# Editing a minibinder against a Gracilimonas response regulator

A methionine sits in a loop of the target, near helices that carry both hydrophobic and positively charged side chains. The target is a response regulator transcription factor from Gracilimonas sp., possibly just one domain of it, and the binder is an 86-residue minibinder.

Target sequence: MDLDKLKTLSGREIEVLKLVAAMKTSAEIAESLLLTPKTVENHRGCIAKKLDLKGNNSVLRYAVKYRTEIKNFTIRPK

Starting binder: MLKEILKELKALIEEYKNVIYKRMDNGDVVVLEGGLALIFEIKKDGVYVDILDLKDPENEERLFVKDKKAVEKLREIVERKVEEAA

This is the structural model for those sequences.
């Protein structure tokens, strides 16, 4: 897992990634964040690009693979 | 054929207690106790299975399951990983 790449994600992208790691579908994420499903899919596309992820289902595989680290990831220390 | 493979995969998963299962947009995720995750991507002629060791994420395996032989290979891998996690 590349922490430098994770730091390039926006706050909304981190929220989306955390929800994918919590095994939420795009429809569930959209409802939780008050977004359209299309907007959620756009965020997932951006996450894949920023993390340099390849292949089908890449964000899901990444999120499941590193679910503990993603769950504990803090966007910013305060 | 695919239907029979899916039945065999379900039987494999049902051997384990406290399984977390979720149908996702592009695959099914199964989490076993001890930190093993499986992702099933169903295709026309078989099932891709990602085998993710959550305690050692760099150690992942991928298998294409198209027959009962491949199901048994998957069973052996899962049994080994579960034992290693215990």

Nothing here is measured in a lab: the structures are computed, and each outcome reflects how a model rates the interface. Every variant is made from, and compared with, the best design so far, called the template. The first template is the starting binder, which the model cannot place on the target with confidence.

## Variant 1: D50G

Problem: What happens when an aspartate in the binder's fourth strand loses its side chain?

Solution: The variant is predicted to bind worse and is dropped. Glycine often destabilizes strands, but neither design docks reliably, so contacts cannot supply a reason.

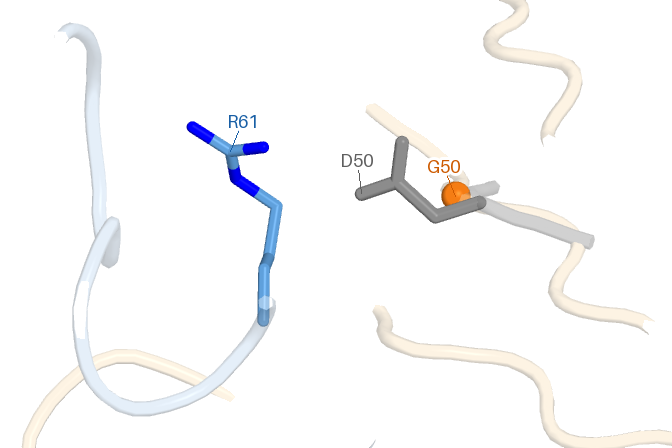
D50G near target R61, with the old side chain gray, the new one orange and target residues blue. Throughout, dashed lines are the polar contacts of just the one model drawn; the text follows the consensus of the predictions, so the two can differ.

## Variant 2: Y21W, D25S, N26D

Problem: What does a larger ring in the first strand do, together with two polar swaps in the following loop?

Solution: Predicted binding is about the same, so the template stays. Binder D26 forms a salt bridge with target R44, makes a backbone hydrogen bond to N57, and rests against N57 and L60. Binder W21 and S25 make no lasting contact. Plausible contacts alone do not guarantee a gain.

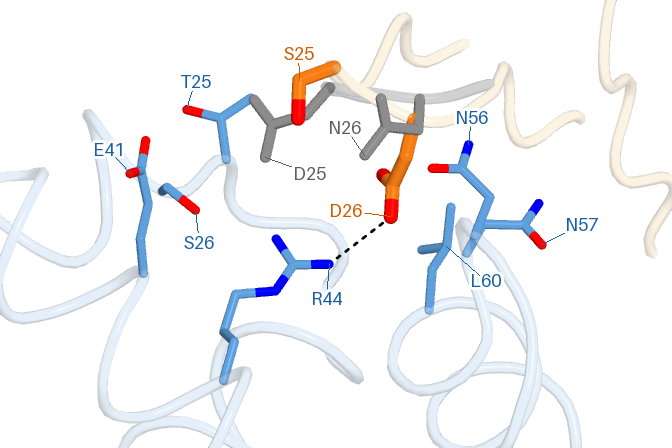
N26D and D25S with target residues including R44, N57 and L60.

## Variant 3: L52V

Problem: How does a shorter, branched side chain fare in the fourth strand?

Solution: It is predicted to bind more weakly and is set aside. Valine suits strands but has less reach than leucine. With both placements uncertain, the cause is unclear.

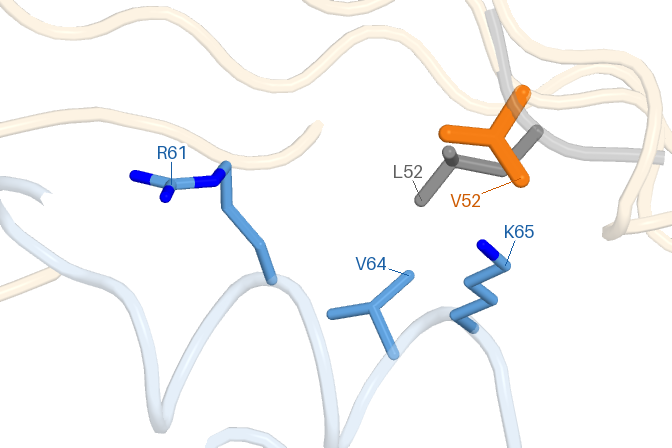
L52V with target R61, V64 and K65.

## Variant 4: V29Y

Problem: What follows from an aromatic ring in the second strand?

Solution: Predicted binding hardly changes, and the valine stays. The binder still finds no reliable position, so this says little about what the site prefers.

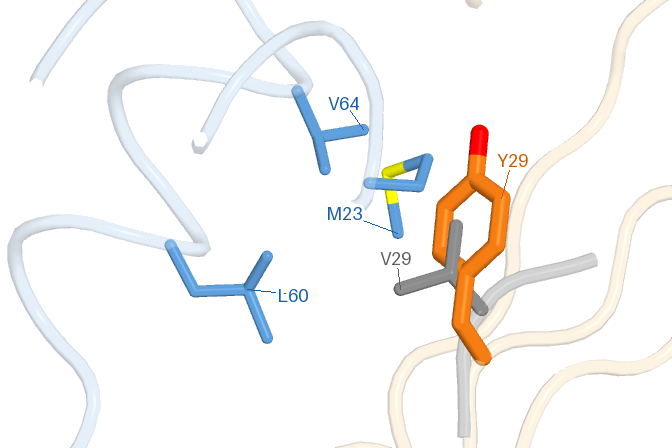
V29Y with target M23, L60 and V64.

## Variant 5: D25Y, N26Y, E60Q

Problem: What do two loop tyrosines and the loss of another loop's negative charge do?

Solution: Together they are predicted to bind worse and are discarded. Removing two acids may be unhelpful near a basic surface, but no trustworthy complex supports that idea or singles out an edit.

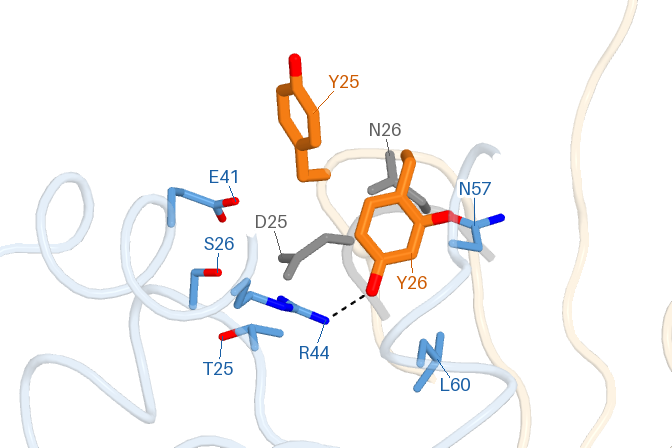
D25Y and N26Y with target residues including R44, N57 and L60.

## Variant 6: L52F

Problem: What if the leucine in the fourth strand becomes aromatic?

Solution: This variant is predicted to bind far more tightly and becomes the template. A defined complex emerges, with binder F52 lying against target V64 and K65. The broad ring probably covers the valine and the lysine's hydrocarbon stem more fully than leucine or valine can.

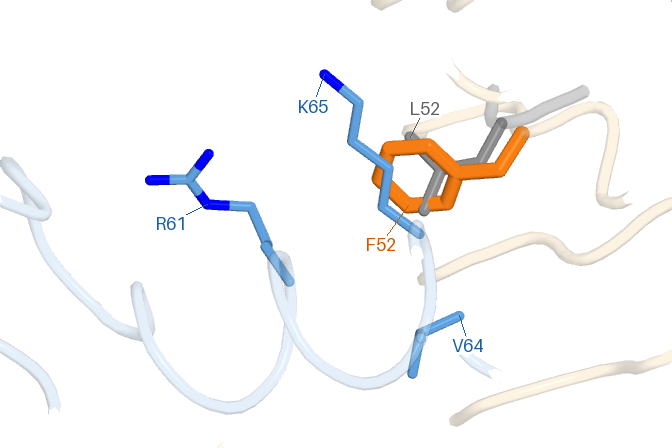
L52F with target R61, V64 and K65.

## Variant 7: G27V

Problem: What does adding a side chain to a glycine in the second strand do?

Solution: The variant is predicted to bind better and is the new template. Glycine makes no lasting contact, whereas V27 grazes target N57 and L60. Binder N26 trades a backbone hydrogen bond to target N57 for a side-chain one, binder L54 meets target R67, and binder D25 loses its hydrogen bonds to target S26. With so light a touch, the gain may come from steadying the strand and adjoining loop.

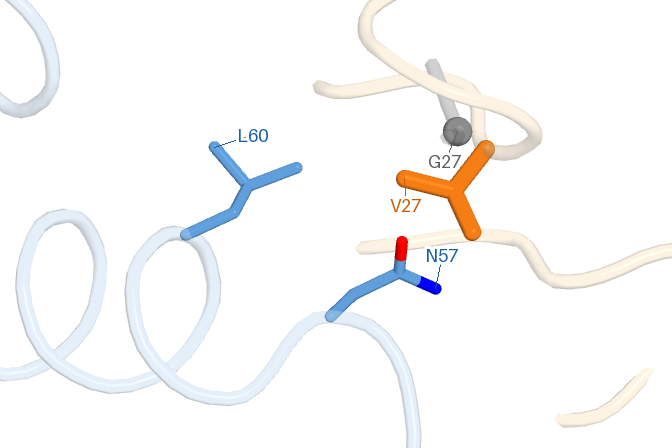
G27V with target N57 and L60.

## Variant 8: V29A, F52L, E76D

Problem: What happens when side chains shrink in two strands and the second helix?

Solution: Predicted binding is far worse, and the template stands. The model can no longer place the binder reliably. In the template, V29 sits against target M23, L60 and V64, and F52 against V64 and K65, while binder E76 is not engaged. Lost hydrophobic surface is the likely cause, though the edits cannot be separated.

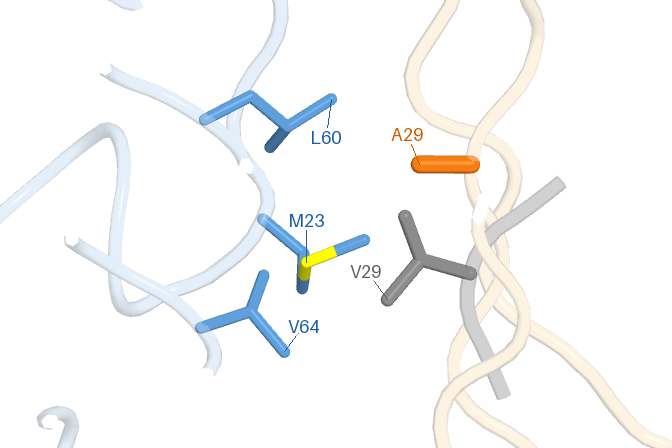
V29A with target M23, L60 and V64.

## Variant 9: F52K

Problem: How does a long, charged side chain compare with the ring?

Solution: With lysine, the binder is predicted to bind far more weakly, so F52 stays. K52 still lies against target V64 and K65, but binder L54 loses target R67. A flexible chain presumably covers this patch poorly, and it brings positive charge to an already basic helix.

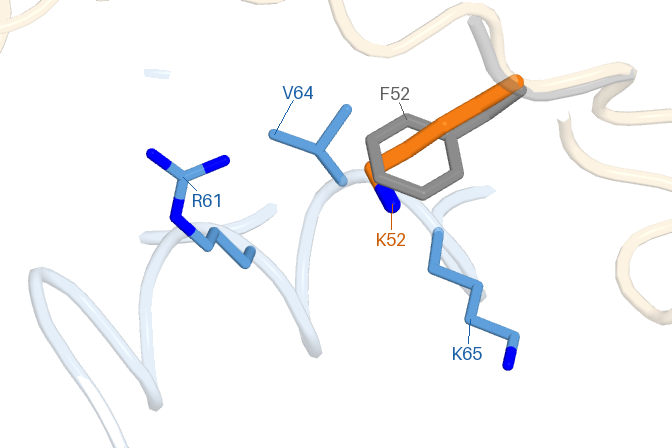
F52K with target R61, V64 and K65.

## Variant 10: I20L

Problem: Does the position of a branch matter in the first strand?

Solution: The variant is predicted to bind about as well and is not adopted. Binder I20 rests on target M23, while L20 only brushes M23 and R67. Binder D25 gains contact with target L60, and binder N26 loses its hydrogen bond to N57. These small shifts may cancel.

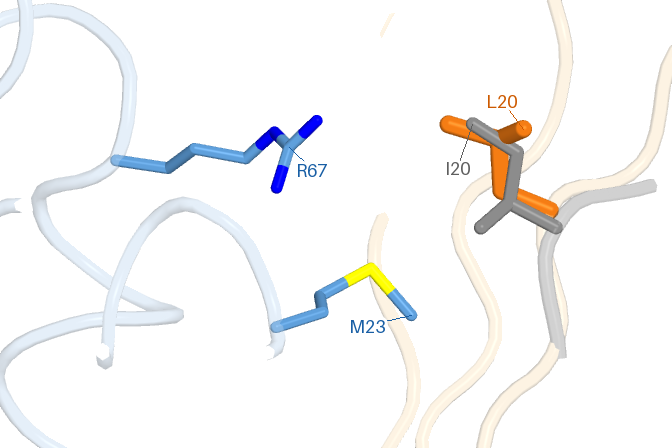
I20L with target M23 and R67.

## Variant 11: D25E, E41V, R62Y

Problem: What comes of lengthening a loop acid while removing charges from the third and fifth strands?

Solution: The combination is predicted to bind far worse and is dropped. Binder D25's salt bridge to target R44 disappears, as does binder E41's to target R61, and V41 only skims N57. Y62 removes a like charge near target R61 but makes no lasting contact.

The binder's first strand also shifts. Its Y21 and R23 take up target M23, while I20 lets go and K22 loses its bonds to target M23 and E28. The lost salt bridges may matter, but no one edit can be blamed.

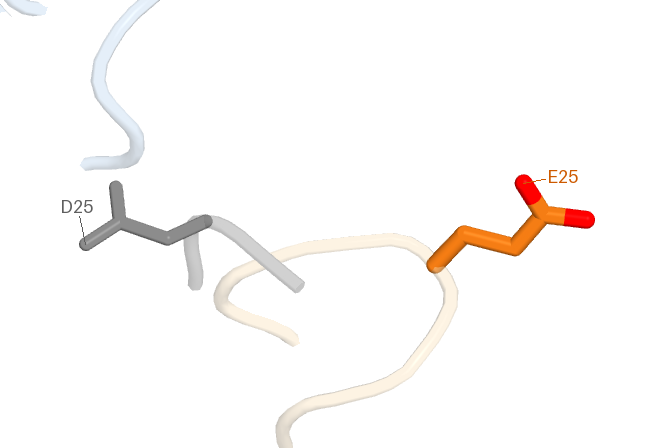
D25E, with the old binder laid onto the new pose and no target residue close enough to draw.

## Variant 12: D25E, G35A, E76R

Problem: How does the same loop edit fare alongside an alanine in the third strand and a charge reversal in the second helix?

Solution: This set is predicted to bind more tightly, and all three edits enter the template. Binder E25 keeps the salt bridge to target R44 and adds a hydrogen bond to N57, plausibly through its extra reach. Binder V31 replaces L54 against target R67. Neither binder position 35 nor 76 holds a contact before or after, but indirect effects are possible, so the credit is shared.

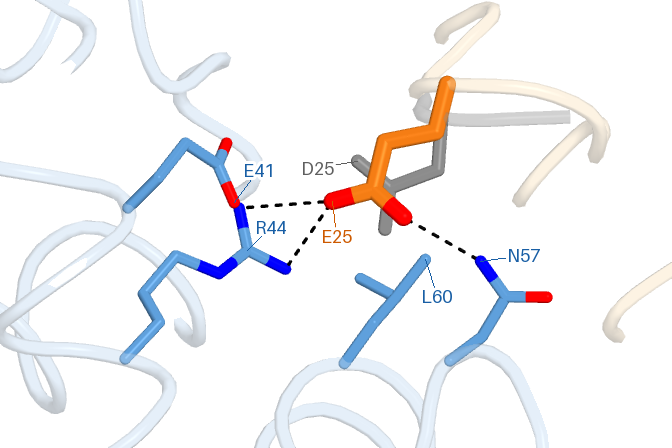
D25E with target E41, R44, N57 and L60.

## Variant 13: V31T

Problem: What happens when a methyl group in the second strand becomes a hydroxyl?

Solution: Far weaker binding is predicted, and the valine is kept. T31 hydrogen-bonds to target R67 instead of nestling against it. Binder I20 loses target M23, while binder M24 gains target T25. Nonpolar contact with the arginine seems worth more than a hydrogen bond that must compete with water.

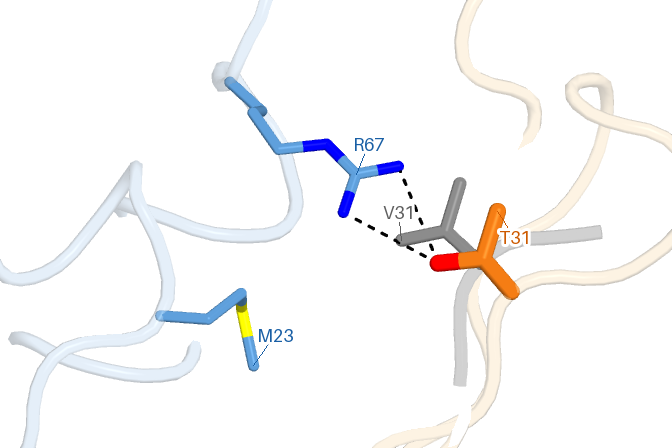
V31T with target M23 and R67.

## Variant 14: V27A

Problem: What does trimming this second-strand valine to alanine do?

Solution: Predicted binding stays level, and the template keeps V27. Both side chains graze target N57 and L60. Binder M24 and E25 gain contact with target T25, E25 bonds to the backbone of target S26, and binder N26 loses its bond to N57. Having a side chain here may matter more than valine's bulk.

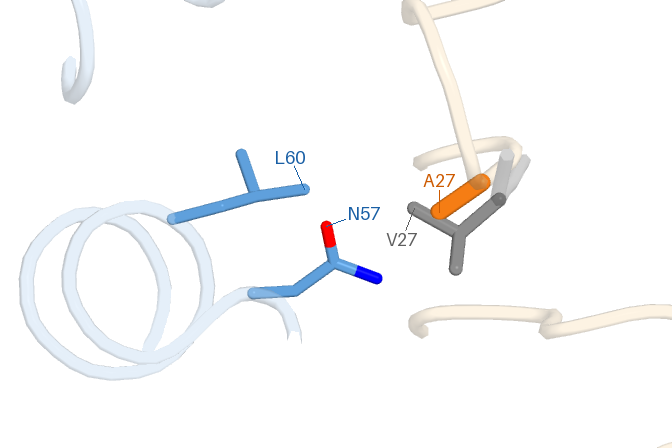
V27A with target N57 and L60.

## Variant 15: P57Y

Problem: How does tyrosine fare in place of a loop proline?

Solution: The variant is predicted to bind far worse and is discarded. Binder P57 lies against target K65 and Y66, and tyrosine extends that contact to E69. Binder M24 gains target T25, but V31 loses target R67. Proline's rigidity may hold the loop in a useful shape, or the bulkier ring may nudge the binder aside.

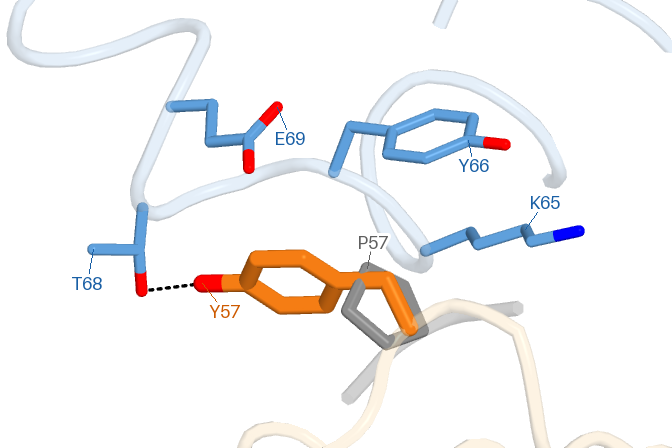
P57Y with target K65, Y66, T68 and E69.

## Variant 16: K22V

Problem: What if a first-strand lysine becomes short and hydrophobic?

Solution: Binding is predicted to be far weaker, so the lysine remains. Binder K22 rests on target M23, hydrogen-bonds to its backbone and forms a salt bridge with E28. Valine keeps only the nonpolar contact. Binder V31 gains target M23, while binder M24 loses target K24. The lysine's charged tip probably anchors this edge of the interface.

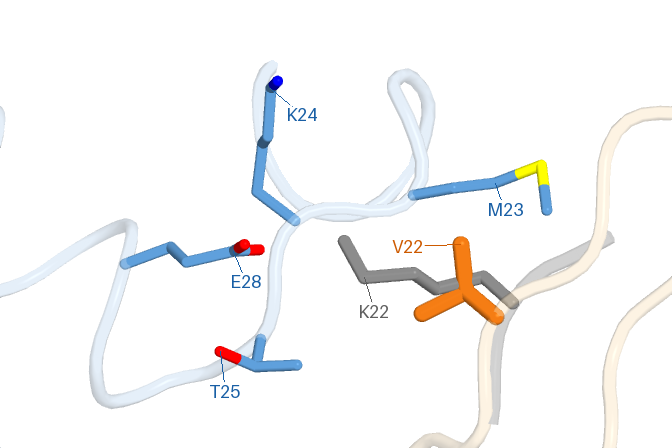
K22V with target M23, K24, T25 and E28.

## Variant 17: K22E, E25D, L54Y

Problem: What results from reversing that charge, shortening the loop acid and making a loop leucine aromatic?

Solution: This variant is predicted to bind far worse and is not kept. No reliable complex remains. The template's K22 pairs with target E28, its E25 holds R44 and N57, and its L54 brushes the helix from V64 to E69. Repulsion between binder E22 and target E28 is a likely contributor, though it is not tested alone.

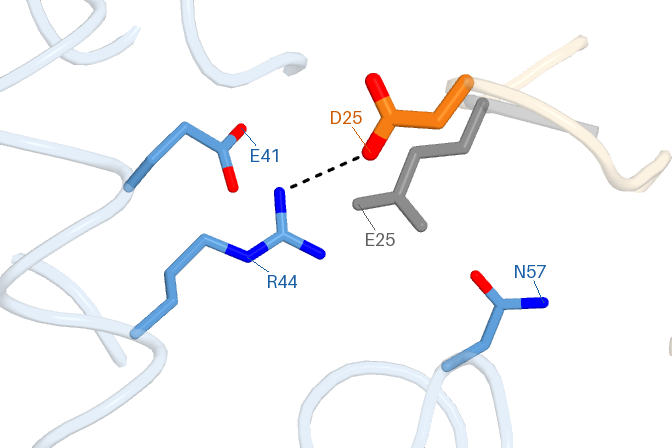
E25D with target E41, R44 and N57.

## Variant 18: R23L, F52L, L54V

Problem: What do leucines in the first and fourth strands do, together with a smaller loop residue?

Solution: The variant is predicted to bind far more weakly, leaving the template unchanged. Binder R23 only grazes target T25, whereas L23 settles against target M23 and L60. L52 still meets target V64 and K65, but V54 loses the leucine's light contacts. Binder I39 and D50 gain target L60 and R61 respectively, while N26 loses its bond to target N57 and V31 loses R67. Losing the ring fits the other results at position 52, though the other edits may contribute.

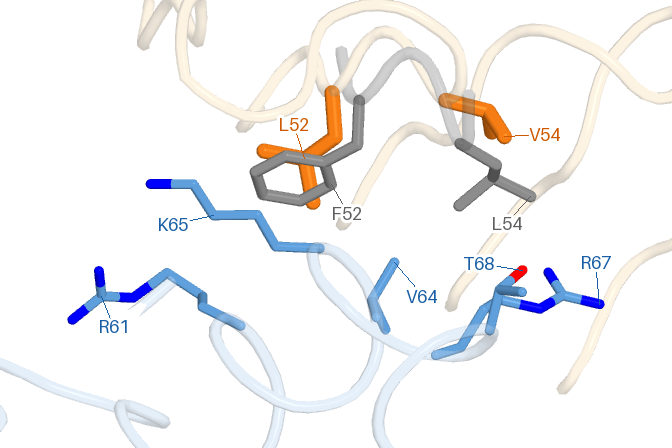
F52L and L54V with target R61, V64, K65, R67 and T68.

## The resulting design

Variant 12 is the best overall, carrying D25E, G27V, G35A, L52F and E76R. It is predicted to bind far better than the start, with a confidently modelled interface.

Final binder: MLKEILKELKALIEEYKNVIYKRMENVDVVVLEGALALIFEIKKDGVYVDIFDLKDPENEERLFVKDKKAVEKLRRIVERKVEEAA

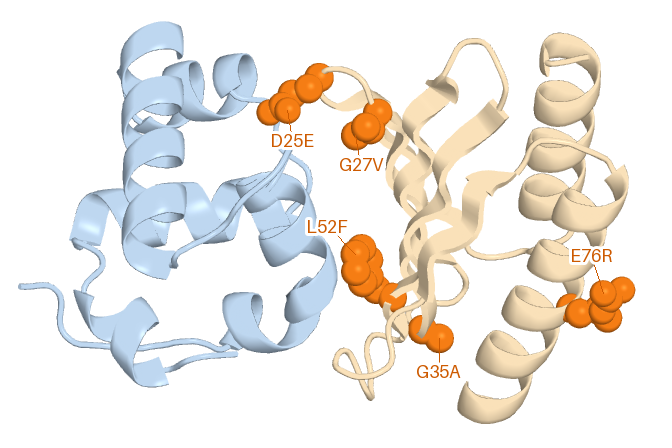
The final complex, with the target pale blue, the binder pale orange and side chains that differ from the start as orange spheres.

## What this target wants

The predictions favor a hydrophobic strand face over target M23, L60 and V64. The clearest preference is for phenylalanine at binder position 52, against target V64 and K65. Binder I20, M24 and V29 surround target M23, I39 covers R61 and V64, and V31 gives R67 a nonpolar partner. At binder position 27, valine or alanine appears preferable to glycine.

Around that core, the predictions favor complementary polar groups. Binder K22 pairs with target E28 and the M23 backbone, E25 with R44 and N57, N26 with N57, and E60 with K65. Of these, only K22 is tested by a single edit. Binder P57 supplies a compact, rigid contact with target K65 and Y66.

The predictions disfavor a smaller or charged residue at binder position 52, threonine at 31, tyrosine at 57 and loss of the lysine at 22. An added contact can come with weaker predicted binding, so each edit is best judged by what it preserves across the whole interface.